An arginine set among leucines gives this site its character: a long, positively charged side chain on a helical surface that is otherwise largely greasy. It belongs to the Roadblock/LAMTOR2 domain-containing protein of the nematode Bursaphelenchus, and the sequence used here may be only one domain of that protein.

Target: MRIVESLENVIKLIPEIQSILIVDRDGVPVAGAGEEGRNRPQLTAAYATALEQANRLNIGEQESWVFQYEASQLVVLHSSPFAIFIMATPNANTGLLRQLRERLQPLLKECQLTIAEAQGTA

The binder is a nanobody, which meets its target mainly through three variable loops, CDR1, CDR2 and CDR3. It starts as follows.

Starting design: QVQLQESGGGLVQAGGSLRLSCAASGSLSGFNPTGWYRQAPGKQRELLASIYDIGYKNYADSVKDRFTISRDNAKNTVYLQINSLKPEDTAVYYCNSRQLDPGFPLYEYWGQGTQVTVSS

This is the structural model for those sequences.
């Protein structure tokens, strides 16, 4: 129902999560919660390019990407037509974060319905 | 509609150990951590440890070497083993559970607390 409130509740469940951002297939933000999502324009712009290059490998559809940095962990969950960007502390449990792909499917369906309503009859 | 009941507290000498229990009555579903908190007089409540239904555990740095959280699914009970107790561990210990339902409302349940008193 309230997509941003739902994402905030996910962060309350897993405090190692710093932010969650949902983007469409072009990298355009759909919804987000947590620390400043607007400080991620380079990340969302890079996503479309990275997805294009990954698709050229021809080894199947990506389910998730994990980028482990010294001070952070970025988990990208692919669920067409959306992607979910999860920024977390470096010690966050990656397996727990990856499970959110399935857990968040109802929320992604809500996002899709909201977009359809904005474009006309859903 | 979930009720949490703590037990296992009491008076113990420094260096001793206790096992705290948190028994849940009612139905828990979904992606839900259960955790232990404590509150000493005049201090804020602090998170000590949590355990997720998939078995992942978290500990506060201050206690990670002395405390162990575990779950018995058959008894619907979460335990906190507290070892090498110090007088500064004296506090009321609370069990907490959070439940994220499929529509994503967040529910939070607290127990009544169990007193742990550590004498020197």
């Amino acid at each position: 129902m309230r997509i941003v409130e739902s994402l905030e509740n996910v962060i309350k469940l897993i405090p190692e999560i710093q932010s969650i951002l949902i983007v469409d297939r072009d990298g355009v933000p759909v919804a987000g919660a947590g620390e400043e999502g607007r400080n991620r324009p380079q990340l969302t712009a890079a996503y479309a390019t990275a997805l294009e290059q990954a698709n050229r490998l021809n080894i199947g559809e990506q389910e998730s990407w994990v980028f482990q940095y010294e001070a952070s962990q970025l988990v990208v969950l692919h669920s067409s037509p959306f992607a979910i960007f999860i920024m977390a502390t470096p010690n966050a449990n990656t397996g727990l974060l990856r499970q959110l792909r399935e857990r968040l499917q109802p929320l992604l369906k809500e996002c899709q319905l909201t977009i359809a309503e904005a474009q006309g009859t859903a | 509609q979930v009720q949490l009941q703590e037990s296992g507290g009491g008076l113990v000498q420094a260096g001793g150990s206790l096992r705290l229990s948190c028994a849940a009555s009612g139905s828990l579903s979904g992606f839900n951590p259960t955790g232990w908190y404590r509150q000493a007089p005049g201090k804020q409540r602090e998170l000590l440890a949590s355990i997720y239904d998939i078995g992942y555990k978290n500990y506060a740095d201050s206690v990670k070497d002395r405390f162990t959280i575990s779950r018995d699914n058959a008894k619907n009970t979460v335990y906190l083993q507290i070892n090498s107790l110090k007088p500064e561990d004296t506090a009321v210990y609370y069990c907490n559970s959070r439940q994220l339902d499929p529509g994503f409302p967040l529910y939070e349940y607290w127990g009544q607390g169990t007193q742990v008193t550590v004498s020197s």

Residues are numbered straight along each chain, so antibody numbering schemes do not apply. The arginine is the target's R103. Around it lie the target's helical L13, L96, L100, L104 and L107, with the polar N9, K12 and Q99 among them and M1, I14 and N93 in nearby loops. Everything said here about structures and outcomes comes from computation; nothing has been measured at the bench. The starting design is the first reference, and the model cannot place it on the target with any confidence.

The first mutant carries Y52→I, in CDR2. It comes out behind the reference in the prediction. The change trades a polar-edged aromatic ring for a smaller aliphatic chain. Neither version has a dependable pose, so contacts cannot explain the result. The reference stays.

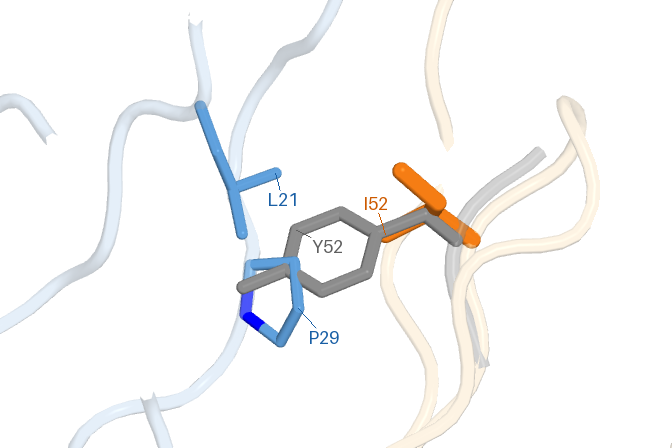
Y52→I, with the old side chain in gray, the new one in orange and the target's L21 and P29 in blue. In every panel, a dashed line is a polar contact in that particular model; only those that persist from model to model count as bonds in the text.

Next come I54→L in CDR2 and L106→T in CDR3, together. This mutant also comes out behind in the prediction. The first change merely reshapes an aliphatic side chain, while the second replaces a greasy one with something smaller and more polar. Without a trustworthy pose before or after, neither can be singled out, and the reference is unchanged.

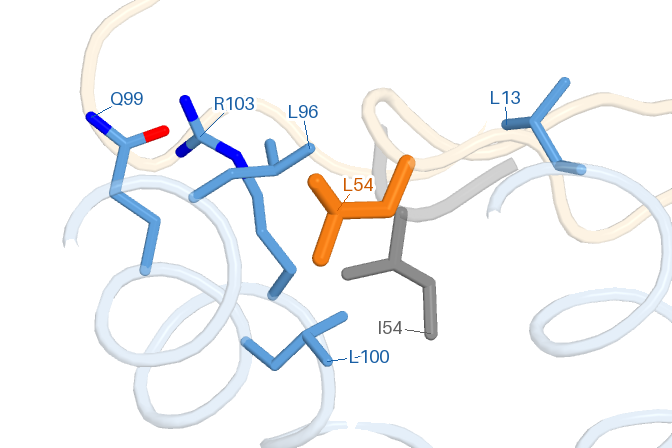
I54→L, shown with the target's L13, L96, Q99, L100 and R103.

L100→F puts an aromatic ring in place of a leucine in CDR3. In the prediction the mutant comes out behind the reference, which is kept. Both side chains are nonpolar, so the difference is mainly size and shape, but no reliable contacts exist on either side of the change to say how that matters.

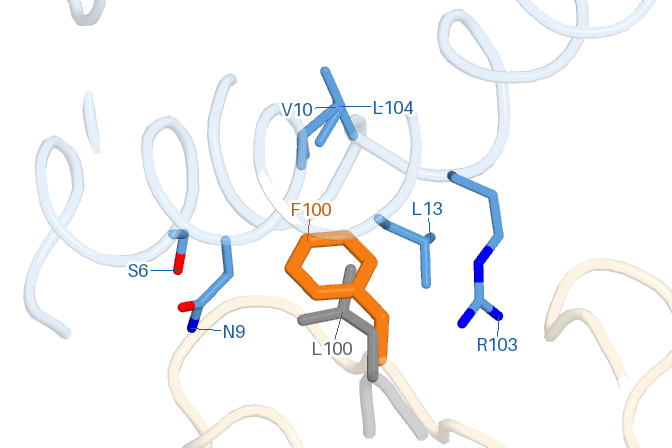
L100→F, shown with the target's S6, N9, V10, L13, R103 and L104.

Another mutant combines F31→D in CDR1, N58→K in CDR2, and P105→Y and L106→S in CDR3. It comes out behind in the prediction, and the reference stands. Two of the changes, at 31 and 106, swap greasy side chains for polar ones, which could cost nonpolar contact on a leucine-rich surface. That is only an inference: the interface remains unresolved and the four effects cannot be separated.

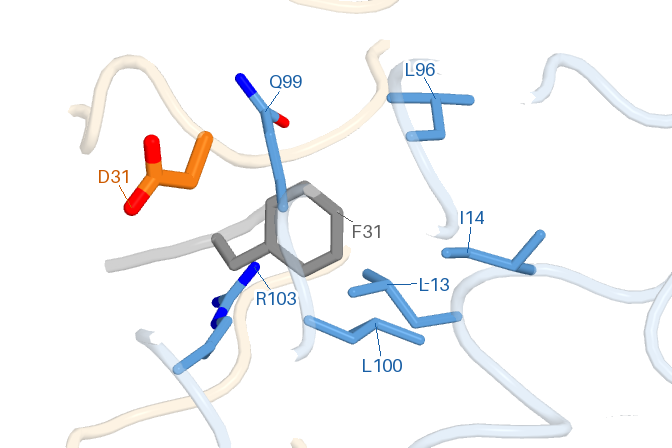
F31→D, shown with the target's L13, I14, L96, Q99, L100 and R103.

L106→H is tried alone in CDR3. The prediction places it behind the reference, which carries on. Histidine has a ring, but a more polar one than leucine's plain hydrocarbon chain. Again there is no dependable pose with which to connect that chemistry to the outcome.

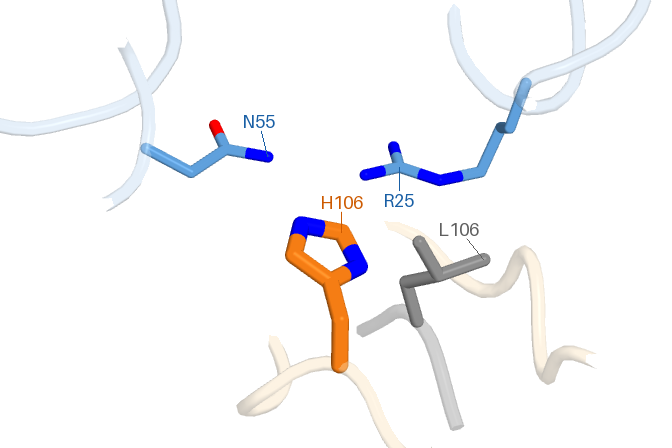
L106→H, shown with the target's R25 and N55.

The next mutant joins G30→S in CDR1, Y56→V in CDR2, and R98→K and P105→G in CDR3. It comes out far ahead in the prediction and becomes the reference. The model now settles on a confident pose. In it, V56 rests against the target's N93, K98 lightly meets the target's K12 and L13, and G105 grazes the target's N9, while S30 has no lasting contact. These modest contacts do not account for so large a gain, and the credit belongs to the set.

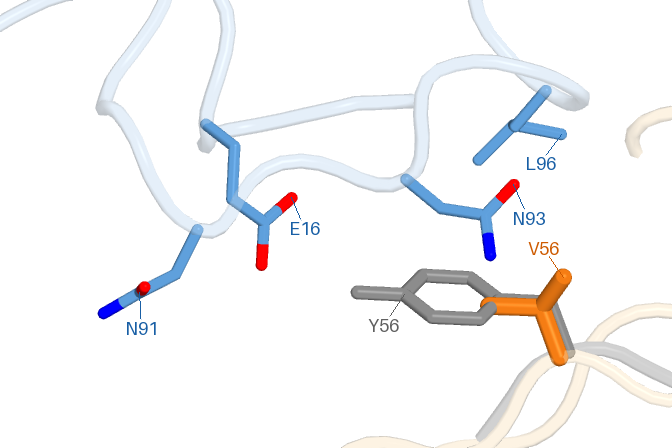
Y56→V, shown with the target's E16, N91, N93 and L96.

L106→F now adds a ring near the tip of CDR3. The mutant comes out ahead in the prediction and is the new reference. L106 already lies against the target's N9 and K12, and F106 keeps both neighbors. A likely reason is that the larger nonpolar ring covers more of the same patch.

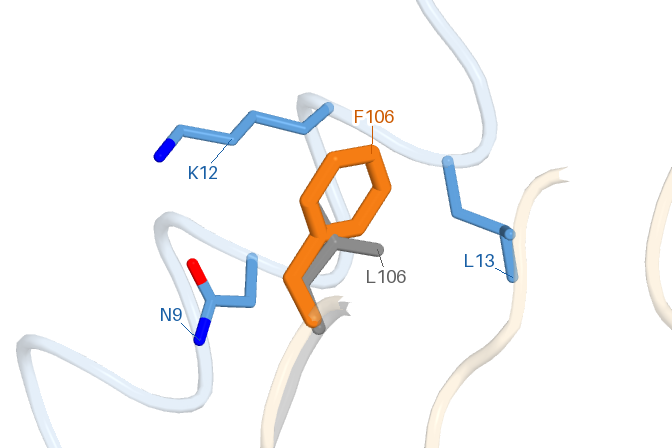
L106→F, shown with the target's N9, K12 and L13.

A further mutant brings together N32→R in CDR1, Y52→F in CDR2, and L100→F and P102→V in CDR3. It comes out far behind in the prediction, so the reference is retained. There, the side chain of Y52 hydrogen-bonds to the backbone of the target's L13 and rests on its I14 and L96. L100 lies against the target's N9 and L13, and its backbone hydrogen-bonds to R103. P102 only grazes M1, and N32 has no steady contact. The confident pose disappears in the mutant. Poor accommodation of the larger F100 is one possible cause, but the combination cannot prove it.

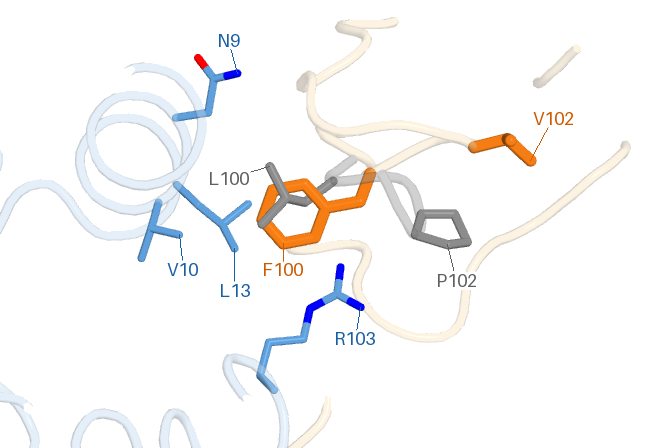
L100→F and P102→V, shown with the target's N9, V10, L13 and R103.

L100→G and G103→L, both in CDR3, move bulk from one position to the other. Their mutant comes out far behind in the prediction and is not carried forward. The reference's L100 contacts with the target's N9, L13 and R103 are no longer reliably modelled, nor is the light touch of G103 on M1 and S6. Glycine has no side chain to replace leucine's nonpolar contact, a plausible loss, though G103→L may contribute too.

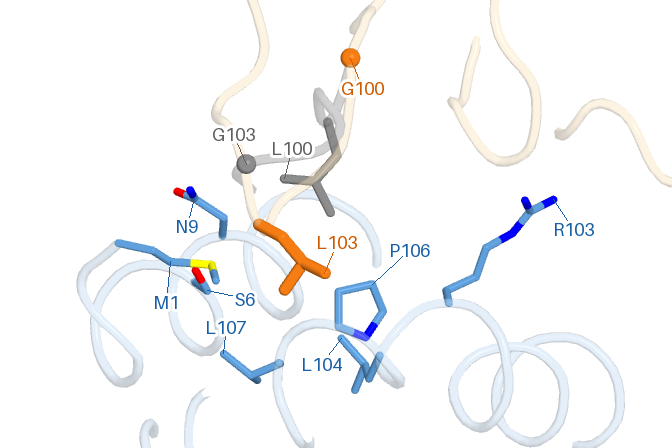
L100→G and G103→L, shown with the target's M1, S6, N9, R103, L104, P106 and L107.

L100→F returns, this time with G105→Y, also in CDR3. Far behind the reference is where this mutant comes out in the prediction, and the reference remains. The established L100 contacts and the slight one between G105 and the target's N9 both give way to an uncertain pose. Two bulky rings may be hard to fit into this stretch of the loop, but the pair does not show which matters more.

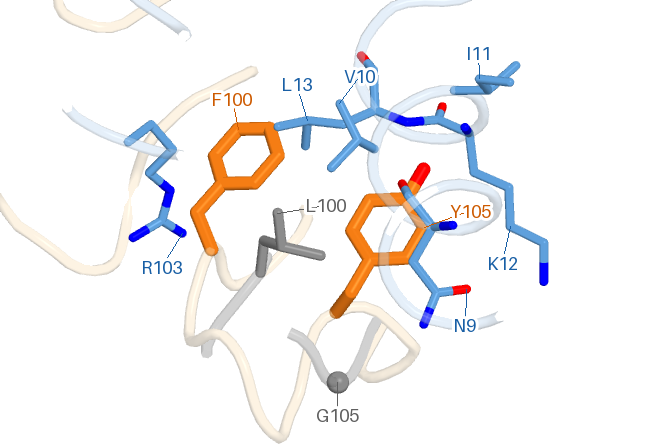
L100→F and G105→Y, shown with the target's N9, V10, I11, K12, L13 and R103.

L100→Y tests position 100 by itself. The mutant comes out far behind in the prediction, leaving the reference in place. With no other change present, the loss of the confident pose follows from this substitution. Leucine's compact, nonpolar shape probably suits the place beside the target's N9 and L13 better than a larger ring bearing a hydroxyl.

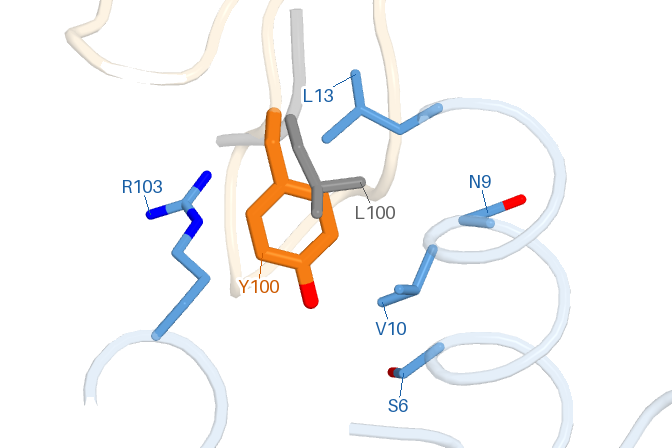
L100→Y, shown with the target's S6, N9, V10, L13 and R103.

G105→M gives a bare position in CDR3 a long, flexible side chain. It comes out level with the reference in the prediction, and the reference is kept. G105 and M105 alike make only slight contact with the target's N9, so the added chain appears to find little new surface.

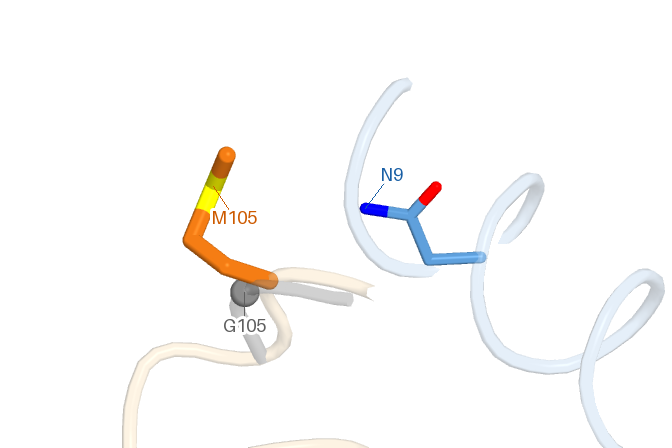
G105→M, shown with the target's N9.

V56→Y in CDR2 and F104→W in CDR3 form the next mutant. It comes out far behind in the prediction, and the reference holds. V56 touches the target's N93 and L96; Y56 keeps only N93. F104 sits among the target's M1, S6, V10, L104 and L107, and W104 loses M1 while gaining R103. The backbone hydrogen bond from position 104 to N9 survives. Elsewhere, the binder's F31 leaves Q99 and its Y52 leaves I14. The bulkier side chains may disturb the fit, but their effects are not separated.

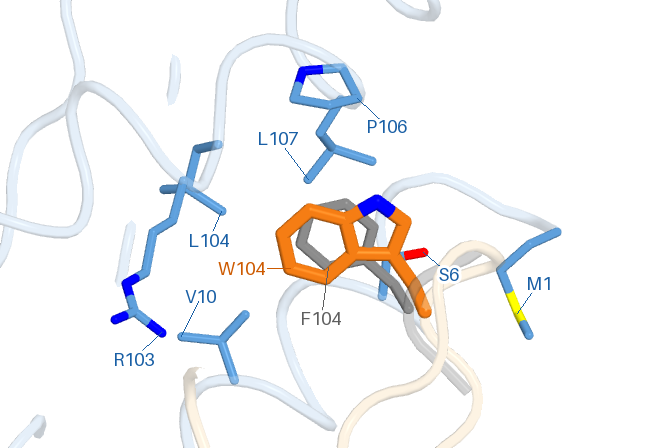
F104→W, shown with the target's M1, S6, V10, R103, L104, P106 and L107.

F31→M and N32→I in CDR1, Y52→Q in CDR2 and G103→A in CDR3 are combined next. This mutant comes out far behind in the prediction, so the reference does not move. In the reference, F31 spans the target's I14, L96, Q99, L100 and R103, and Y52 has the contacts already described; none is dependably modelled afterward. Losing two aromatic rings from a greasy surface is a reasonable suspect, with the other two changes also in play.

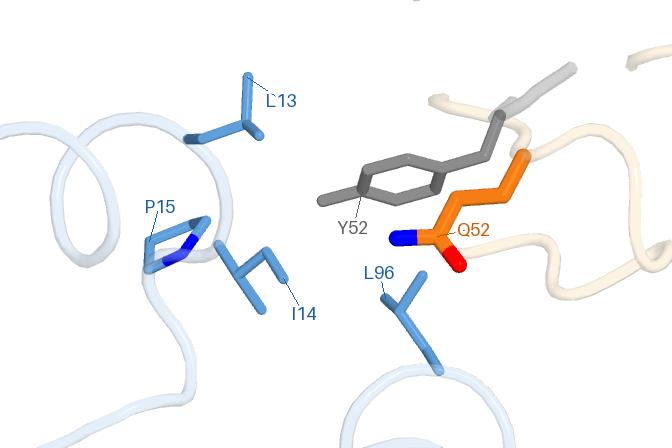
Y52→Q, shown with the target's L13, I14, P15 and L96.

P33→V in CDR1 is paired with Y52→F in CDR2. The mutant comes out ahead in the prediction and becomes the reference. V33 stays against the target's L13, as P33 did. F52 gives up the side-chain hydrogen bond to the backbone of L13 but keeps I14 and L96. Meanwhile D53 gains a salt bridge with R103 and I54 reaches Q99, while F31 loses L96 and Q99. The new charge pairing may help offset what is lost, though the two changes share the credit.

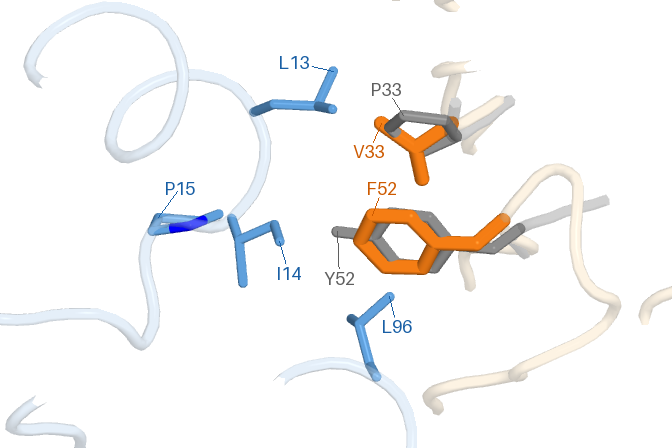
P33→V and Y52→F, shown with the target's L13, I14, P15 and L96.

G105→T places a small, polar, branched side chain in CDR3. In the prediction it comes out level with the reference, which stays as it is. The touch on the target's N9 is slight before and after, consistent with a position that contributes little through its side chain.

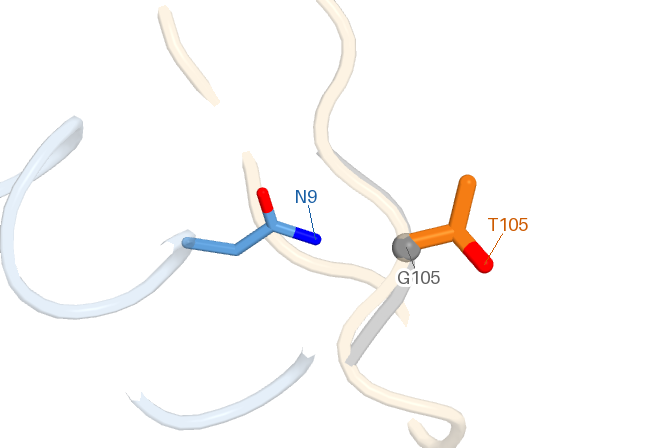
G105→T, shown with the target's N9.

The best design overall is therefore the mutant that introduced P33→V and Y52→F, which also carries G30→S, Y56→V, R98→K, P105→G and L106→F. It comes out far ahead of the starting design in the prediction, with a confident interface.

Final design: QVQLQESGGGLVQAGGSLRLSCAASGSLSSFNVTGWYRQAPGKQRELLASIFDIGVKNYADSVKDRFTISRDNAKNTVYLQINSLKPEDTAVYYCNSKQLDPGFGFYEYWGQGTQVTVSS

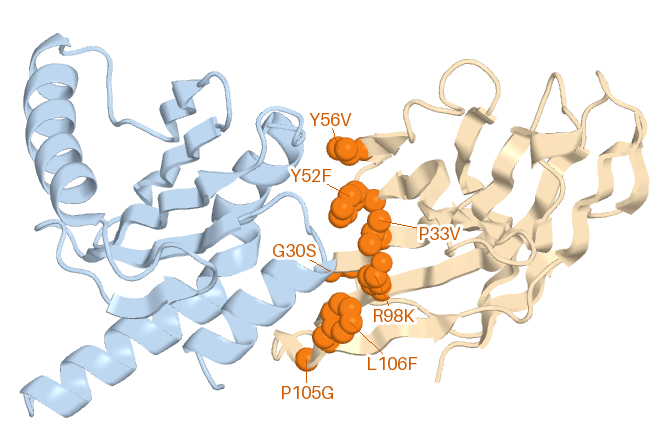
The whole final complex, with the target in pale blue, the binder in pale orange and the side chains that differ from the start as orange spheres.

What this target wants, as far as the predictions show, is a mostly nonpolar surface with one well-placed negative charge. In CDR3, F104 reaches the target's M1, S6, V10, L104, P106 and L107, and its backbone hydrogen-bonds to N9. Keeping phenylalanine is the safer choice, although tryptophan was tested only alongside V56→Y. L100 is the clearest requirement: tyrosine alone is strongly disfavored, and phenylalanine and glycine never help. At 106, phenylalanine is favored over leucine against N9 and K12; threonine, serine and histidine fell behind only in the unplaced starting design, so they say less.

In CDR2, an aromatic ring at 52 suits I14 and L96. Phenylalanine works without tyrosine's hydrogen bond, at least beside V33, while isoleucine and glutamine appear only in mutants that fall behind. D53 answers R103 with its opposite charge and is worth preserving, though no change tests it. I54 offers nonpolar contact to L96 and Q99, and a compact V56 suits N93, with the evidence against tyrosine there confounded by F104→W.

In CDR1, F31 lies against L13, L100 and R103, so a large aromatic is the sensible default; aspartate and methionine were tried only in combinations. V33 supports L13, and the backbone of S30 hydrogen-bonds to R103. Position 105 tolerates glycine, methionine or threonine, making it a freer place for other needs. The predictions favor leaving L100 alone, keeping the greasy contacts around R103, and avoiding several bulky changes at once.